Tuning a nanobody against a TetR family regulator

The target is a TetR family transcriptional regulator: MPDVKHFDPSAVIGAVTQLLWQRGWADTGIADIVDTTGISRSSLYATFGSKQDLCLAALHRYLAEHAAPAFAALENGGRGLPTIAEFFGGLITARCTGPRARWGCLATNLQTNGTPRDEAFRDVLTEHHRRVRDALRTALGSANGLGQLRPDLDLDTAAEHLVLVAQGVNLRSRAGADASTLRSAVAAALNALRRPGDTTDTWPR

The starting nanobody, numbered sequentially along its chain, is: QLQLVESGGGLVQAGGSMRLSCAASRNFGFVEMGWHRQAPGKQRELVAKIYFRITDYADSVKGRFTISRDNTKNTVYLQMNSLKVEDTAVYYCAAYIEAFKRQYWGQGTQVTVSS

Predicted starting complex, target first:
């Protein structure tokens, strides 16, 4: 239990991550953080300086814990389309089931639901999108090397298309789309990339 | 792209003071920043770090060095007082961005403490 004058900043950032992810920027005020953490407004400002900097730390925590492992799995999976399907399957499961169902993606939410005008937020979100595209591009390169993809496919364009599909999953899940609808849409996107006659089983159960 | 540029190093007499500056190309108030140093023939070691307003220091510099920052200038400072000959080293500014698993380093600035 934190002392009024001494508390764990990492625990506060974790709590703010959950609040910001669930509610968005506009609906996460300093009073909500006080209520959730039990830490006074003055102690929060003395430690963190501003709501903006605290929320930037929360975004960084989210990306480190939830996004970076998914990108590593894409890059290291080595099975091409099955690896990409697992990425989307995991995404849909995370967005549609469990305690964080319908929360969407914090990064996508900040872009669409009242992001603070702060160059640091824009820079982090820009780099995040580059990382998503690069991870998908790597997995598409593996799929191409395994003979799974159409022969004349522009892999950079395909990676950008899959980024758009991932953002669609994030947005539609937050708006209430069910998992089966999202899986069908992803399956259609992946089938559009598939080499005619390829029978690689891509969907995880 | 993030850049870190150190300044303020040079020659100083033992017992003297010096302030190092590290200018960042954008706001880093929300990430861990720090100073490391490397003396000739030794491994680079942490000197001080700052995360928001939480600071931490190597035992060898506690009470003599102070890390601070100015958010309006995107600059981190290391105030070094009561300097000793063993403080002679190249001092490096560092930032760690966990979201991208990436450490950023400045070019280093030489501090030489003469007896």
């Amino acid at each position: 239990m934190p002392d009024v004058k001494h508390f764990d900043p990492s625990a506060v950032i974790g709590a703010v991550t959950q609040l910001l992810w669930q509610r968005g920027w506009a609906d996460t005020g300093i009073a909500d953080i006080v209520d959730t953490t039990g830490i006074s407004r003055s102690s929060l400002y003395a430690t963190f300086g501003s709501k903006q900097d605290l929320c930037l730390a929360a975004l960084h925590r989210y990306l480190a814990e939830h996004a970076a492992p998914a990108f590593a799995a894409l890059e290291n999976g080595g099975r091409g389309l099955p690896t990409i399907a697992e990425f989307f399957g995991g995404l849909i499961t995370a967005r549609c089931t469990g305690p964080r169902a319908r929360w969407g993606c914090l990064a996508t939410n900040l872009q669409t639901n009242g992001t603070p005008r702060d160059e640091a937020f824009r820079d982090v979100l820009t780099e995040h999108h580059r990382r998503v595209r690069d991870a998908l591009r790597t997995a598409l390169g593996s799929a191409n090397g395994l003979g799974q993809l159409r022969p004349d496919l522009d892999l950079d364009t395909a990676a950008e298309h899959l980024v758009l599909v991932a953002q669609g999953v994030n947005l539609r899940s937050r708006a209430g789309a069910d998992a089966s609808t999202l899986r069908s849409a992803v399956a259609a996107a992946l089938n559009a990339l598939r080499r005619p006659g390829d029978t690689t089983d891509t969907w995880p159960r | 792209q993030l850049q870190l540029v150190e300044s303020g190093g040079g020659l100083v007499q033992a017992g003297g003071s010096m302030r190092l500056s590290c200018a960042a190309s954008r706001n880093f108030g929300f990430v861990e920043m720090g100073w490391h140093r490397q003396a000739p023939g030794k491994q680079r070691e942490l000197v001080a770090k700052i995360y928001f307003r939480i600071t931490d220091y190597a035992d060898s510099v506690k009470g003599r060095f102070t890390i601070s920052r100015d958010n309006t200038k995107n600059t981190v400072y290391l105030q070094m007082n009561s300097l000793k000959v063993e403080d002679t080293a190249v001092y490096y500014c560092a930032a760690y961005i966990e979201a991208f698993k990436r450490q950023y380093w400045g070019q280093g600035t030489q501090v030489t403490v003469s007896s």

All structures and binding effects here are computed estimates that only experiments could confirm.

Step 1. What does E98K, a charge reversal in the nanobody's CDR3 loop, do? Predicted affinity is about the same, so the starting design remains the parent sequence, the best so far and the basis for the next change. Glutamate and lysine both rest against the target's Ala64, a contact that probably depends little on charge.

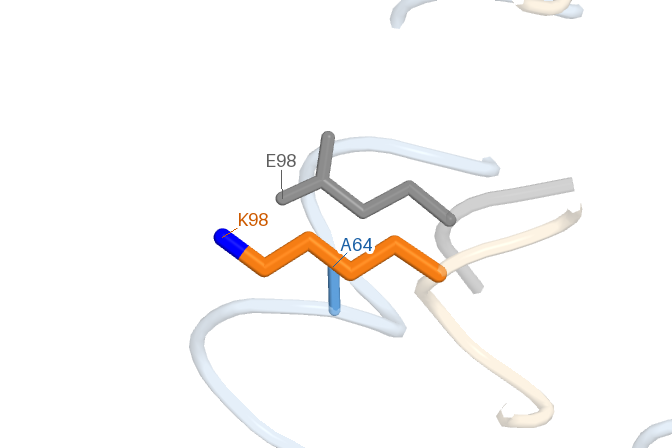
E98K beside target Ala64, with the old side chain in gray, the new one in orange and the target in blue. Each close-up shows one of several predicted models, with close polar atoms joined by dashes; a bond that most other predictions lack is treated as absent in the text.

Step 2. How does F100R, which puts a charged side chain in place of a CDR3 ring, fare? Predicted affinity is much lower. The binder's Phe100 lies against Glu127 and Arg131 on a target helix, whereas the variant cannot be placed reliably. Arginine might seem a partner for Glu127, but losing the ring and approaching the positive Arg131 may outweigh that.

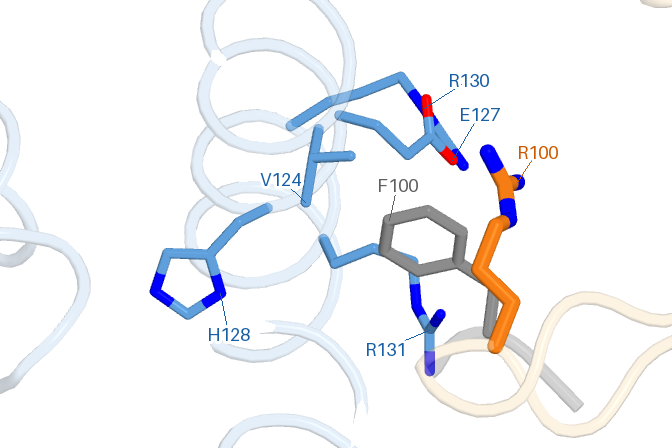
F100R laid onto the parent's pose, with target Val124, Glu127, His128, Arg130 and Arg131.

Step 3. What follows from R26H in CDR1? The variant has lower predicted affinity. The binder's Arg26 forms a salt bridge with the target's Asp123, which a shorter, mostly neutral histidine would struggle to keep. That is only an inference, because the variant's position on the target is uncertain.

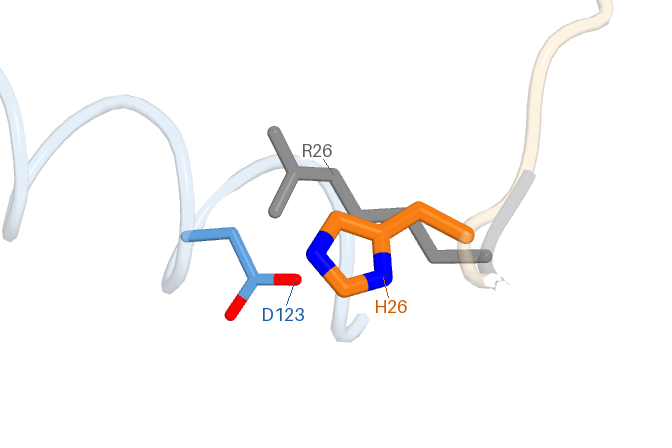
R26H laid onto the parent's pose, beside target Asp123.

Step 4. Does V31S, a swap to a small polar residue in CDR1, matter? It does, and predicted affinity is lower. The binder's Val31 has no consistent contact with the target, and the serine variant yields no dependable binding geometry. The contacts do not explain the loss, though valine may help shape the loop.

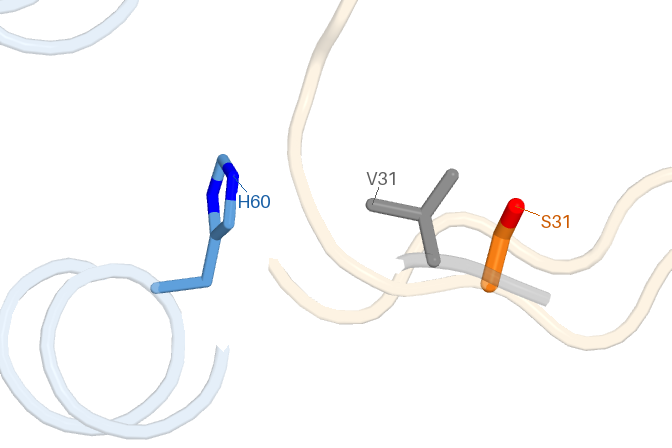
V31S shown with target His60.

Step 5. What happens with F100M, which offers a flexible hydrophobic side chain? Predicted affinity comes out lower, and the modelled placement is unreliable. Methionine keeps the nonpolar character of Phe100 but lacks the flat face that meets the target's Glu127 and Arg131. The penalty is milder than with arginine, suggesting that both hydrophobicity and shape count.

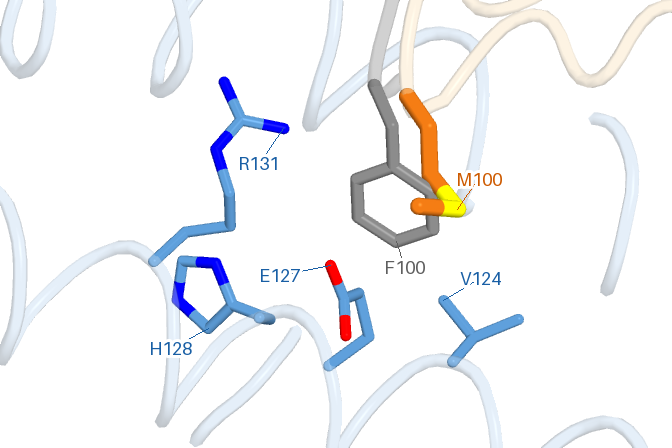
F100M laid onto the parent's pose, with target Val124, Glu127, His128 and Arg131.

Step 6. How does the neighboring position respond to A99L? Predicted affinity is essentially unchanged, and alanine stays. The binder's Ala99 touches the target's His60 and Leu63, while leucine touches Leu63 and Ala64. Elsewhere, the binder's Arg53 loses its hydrogen bonds to the target backbone at Tyr45 and Ala46. The extra nonpolar bulk seems to fit without a net benefit.

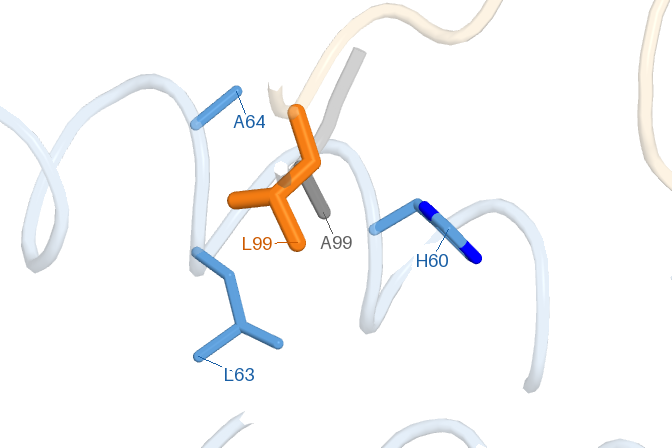
A99L with target His60, Leu63 and Ala64.

Step 7. What comes of F30R, which trades a CDR1 ring for a positive charge? Predicted affinity is much higher, and this variant becomes the parent sequence. Phe30 lies against the target's Asp53, Leu56, His60 and Ala120, while Arg30 concentrates on Asp53 and forms a salt bridge with it. Nearby, the binder's Asn27 now meets target Ala120, and its Phe28 gains contact with target Asp123 and a backbone hydrogen bond to target His60. Charge pairing and a better seated loop probably both contribute.

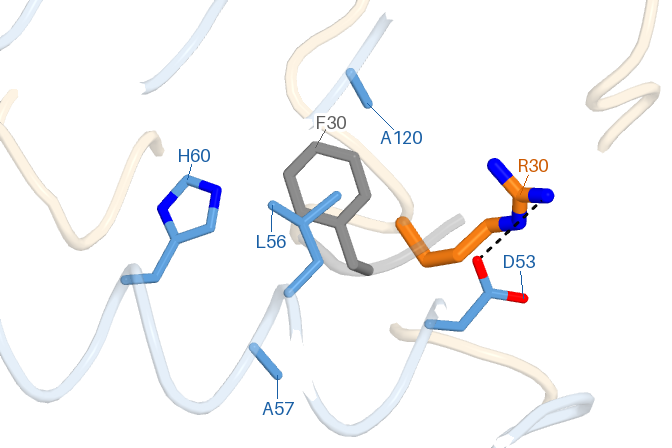
F30R among target Asp53, Leu56, Ala57, His60 and Ala120.

Step 8. What is the effect of F28Y, which adds a hydroxyl to a ring in the same loop? The result is higher predicted affinity, so F28Y joins F30R in the parent sequence. Tyr28 keeps the backbone hydrogen bond to the target's His60 and the contacts with Asp123 and Val124, although phenylalanine's contact with Glu127 is absent here. No new bond accounts for the gain; a more polar ring may simply suit this acidic surface.

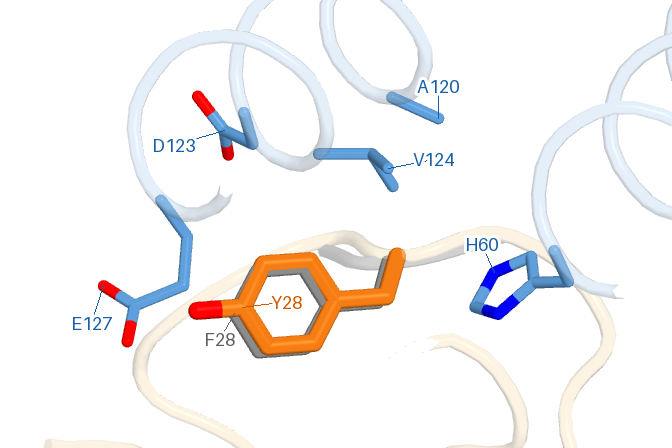
F28Y with target His60, Ala120, Asp123, Val124 and Glu127.

Step 9. Does R30K, exchanging one positive side chain for another, make a difference? Predicted affinity holds about level, and the parent sequence keeps arginine. Lysine makes the same contact and salt bridge with the target's Asp53, which suggests that the charge matters more than the group carrying it.

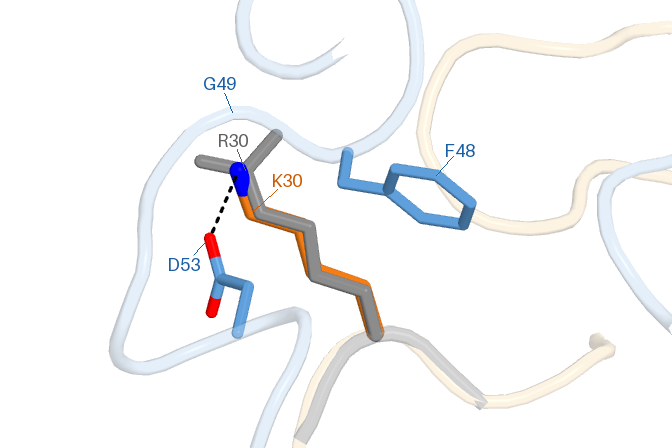
R30K near target Phe48, Gly49 and Asp53.

Step 10. What does an added hydroxyl do in CDR3, with F100Y? Here predicted affinity is lower. Tyr100 still lies against the target's Glu127 and Arg131 and adds a hydrogen bond to the backbone of Val124, but the binder's Lys101 loses contact with target Ala68. The new bond may not repay the cost of stripping water from the hydroxyl and adjusting the loop.

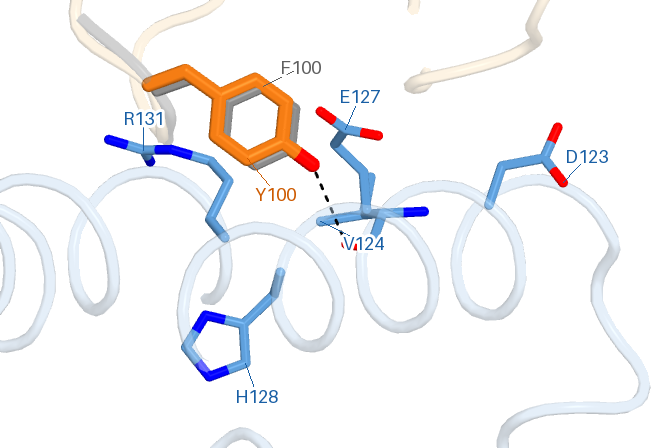
F100Y with target Asp123, Val124, Glu127, His128 and Arg131.

Step 11. What if R53G removes a CDR2 side chain altogether? There is no clear shift in predicted affinity, and the change is not kept. Arg53 hydrogen bonds to the target backbone at Tyr45, and its own backbone bonds to that of target Thr47. Glycine only grazes Thr47, so those bonds appear to add little overall.

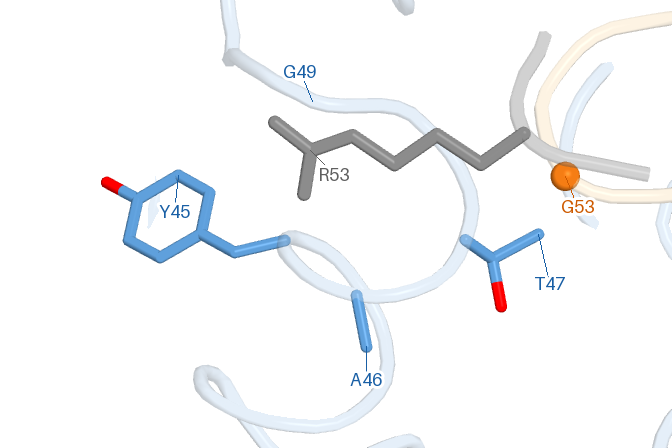
R53G beside target Tyr45, Ala46, Thr47 and Gly49.

Step 12. How does Y28T, from a ring to a short branched side chain, turn out? Predicted affinity is far lower. Tyr28 sits against the target's Asp123 and Val124 and bonds through its backbone to His60, but threonine holds no lasting contact. The binder's Asn27 also leaves target Ala120, and a new salt bridge from its Arg30 to target Asp118 does not compensate. The ring probably anchors CDR1.

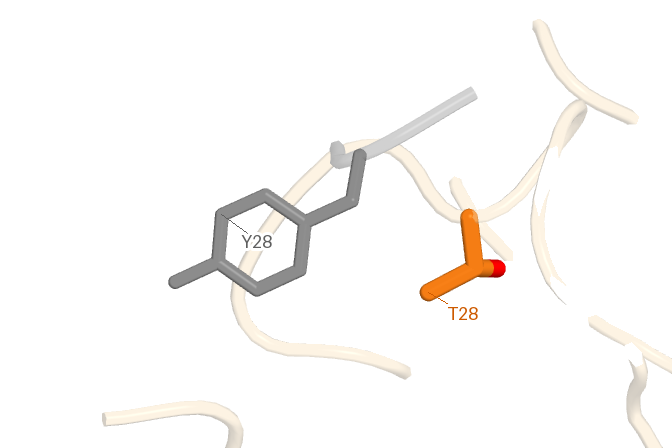
Y28T with the earlier binder laid onto the new pose and no target residue near enough to draw.

Step 13. What does I97T, a smaller and more polar residue in CDR3, bring? It gives lower predicted affinity. Isoleucine and threonine each just brush the target's His60, and the binder's Phe100 even gains contact with target His128. The contacts leave this result unexplained, though isoleucine may support the loop from within.

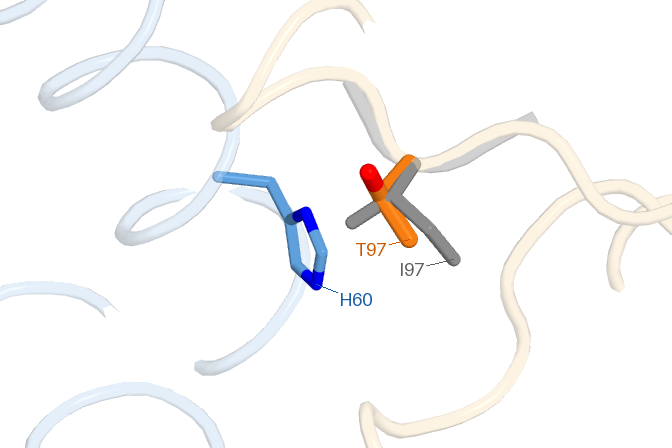
I97T beside target His60.

Step 14. What results from A99Q, which introduces a longer, polar side chain? Predicted affinity ends up much lower. In this parent sequence, Ala99 nestles against the target's His60 and Leu63, and its backbone hydrogen bonds to His60 and Arg131. Glutamine retains only the Leu63 contact, and contacts are also lost in both other loops. Since leucine is tolerated in the starting design, size alone is an unlikely cause; polarity beside Leu63, or the different parent sequence, may matter.

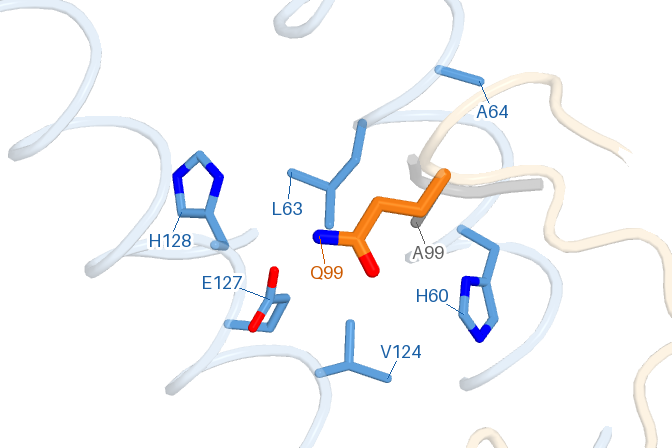
A99Q among target His60, Leu63, Ala64, Val124, Glu127 and His128.

Step 15. Where does Y51R, replacing a CDR2 ring with a positive charge, lead? Predicted affinity is higher, and Y51R enters the parent sequence. Tyr51 touches the target's Ile13, whereas Arg51 sits near the target's Arg61, a pairing that should repel. Meanwhile, the binder's Phe52 gains contact with target Ile13 and leaves Asp53, and its Arg53 reaches target Gly49. This rearrangement may supply the benefit, which arginine's own contacts do not explain.

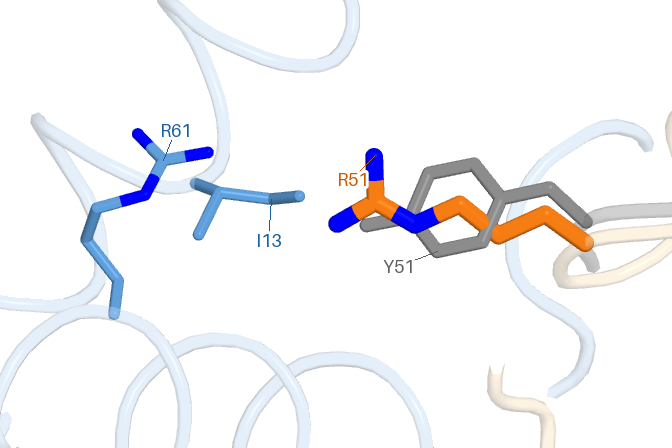
Y51R with target Ile13 and Arg61.

Step 16. How does G29M, adding a side chain within CDR1, play out? Predicted affinity is lower than the parent's. Gly29 lightly touches the target's Leu56 and Ala120, while methionine finds no stable partner. The binder's Tyr28 loses its hydrogen bond to target His60 and the Glu127 contact it has in this parent sequence. Salt bridges form from binder Arg26 to target Asp123 and from binder Arg30 to target Asp118, yet the close fit that glycine allows seems to be worth more.

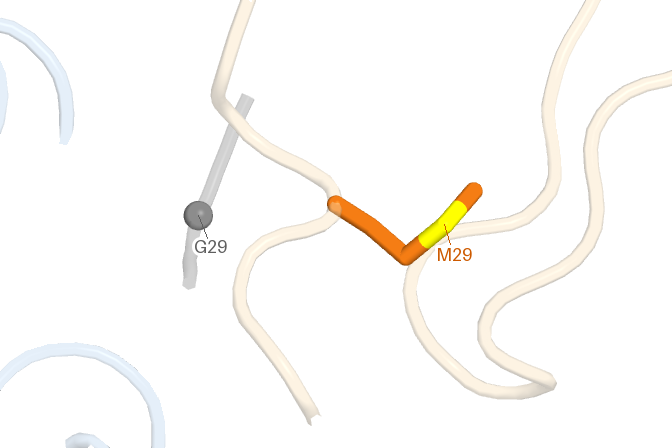
G29M with the earlier binder laid onto the new pose and no target residue near enough to draw.

Step 17. What does reversing a CDR1 charge with R30E do? It leaves predicted affinity lower, so arginine stays. Glutamate loses the salt bridge to the target's Asp53 and makes no persistent contact, while the binder's Arg53 loses its hydrogen bonds to target Tyr45 and Thr47. Together with the phenylalanine and lysine results, this points to a preference for positive charge opposite Asp53.

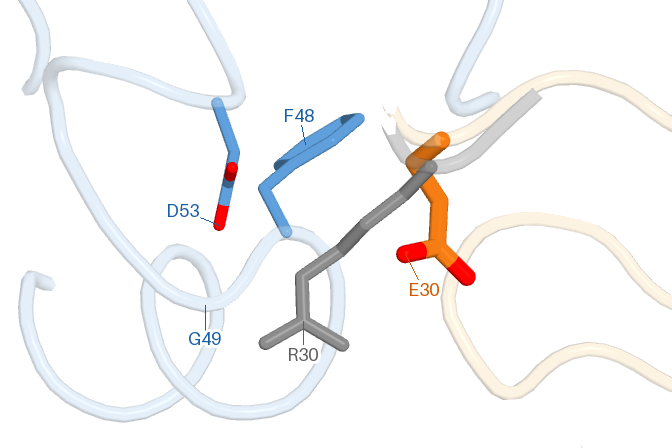
R30E near target Phe48, Gly49 and Asp53.

The best design overall carries F28Y/F30R/Y51R, with a confidently modelled interface and much higher predicted affinity than the start. Its sequence is: QLQLVESGGGLVQAGGSMRLSCAASRNYGRVEMGWHRQAPGKQRELVAKIRFRITDYADSVKGRFTISRDNTKNTVYLQMNSLKVEDTAVYYCAAYIEAFKRQYWGQGTQVTVSS

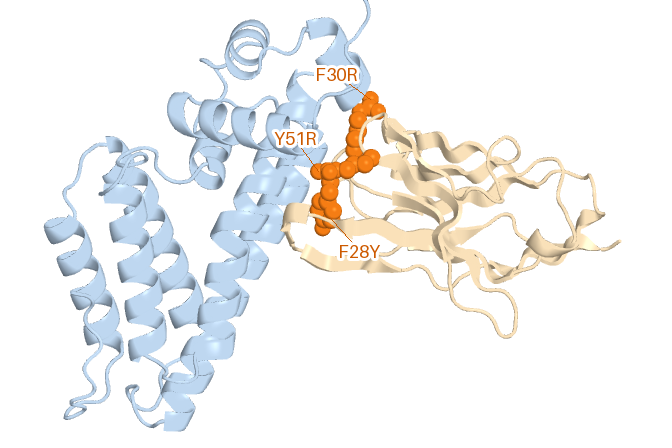
The whole final complex, with the target in pale blue, the binder in pale orange and the F28Y/F30R/Y51R side chains as orange spheres.

Against this target, the predictions favor an interface carried by CDR1 and CDR3. In CDR1, they call for an aromatic ring at binder position 28, preferably tyrosine, against target Asp123 and Val124, then glycine at 29, and arginine or lysine at 30 to pair with target Asp53. In CDR3, they favor a nonpolar residue at 99 beside target His60 and Leu63, where alanine suffices, and phenylalanine at 100 against target Glu127 and Arg131. In CDR2, arginine is preferred to tyrosine at 51, with Phe52 covering target Ile13, while the side chain at 53 appears dispensable.

The same predictions argue against losing the ring at binder position 28 or 100, adding a hydroxyl at 100, or placing bulk at 29, negative charge at 30 or glutamine at 99. They also favor keeping the binder's Arg26, along with Val31 and Ile97, whose polar replacements lower predicted affinity even though those two residues hardly meet the target.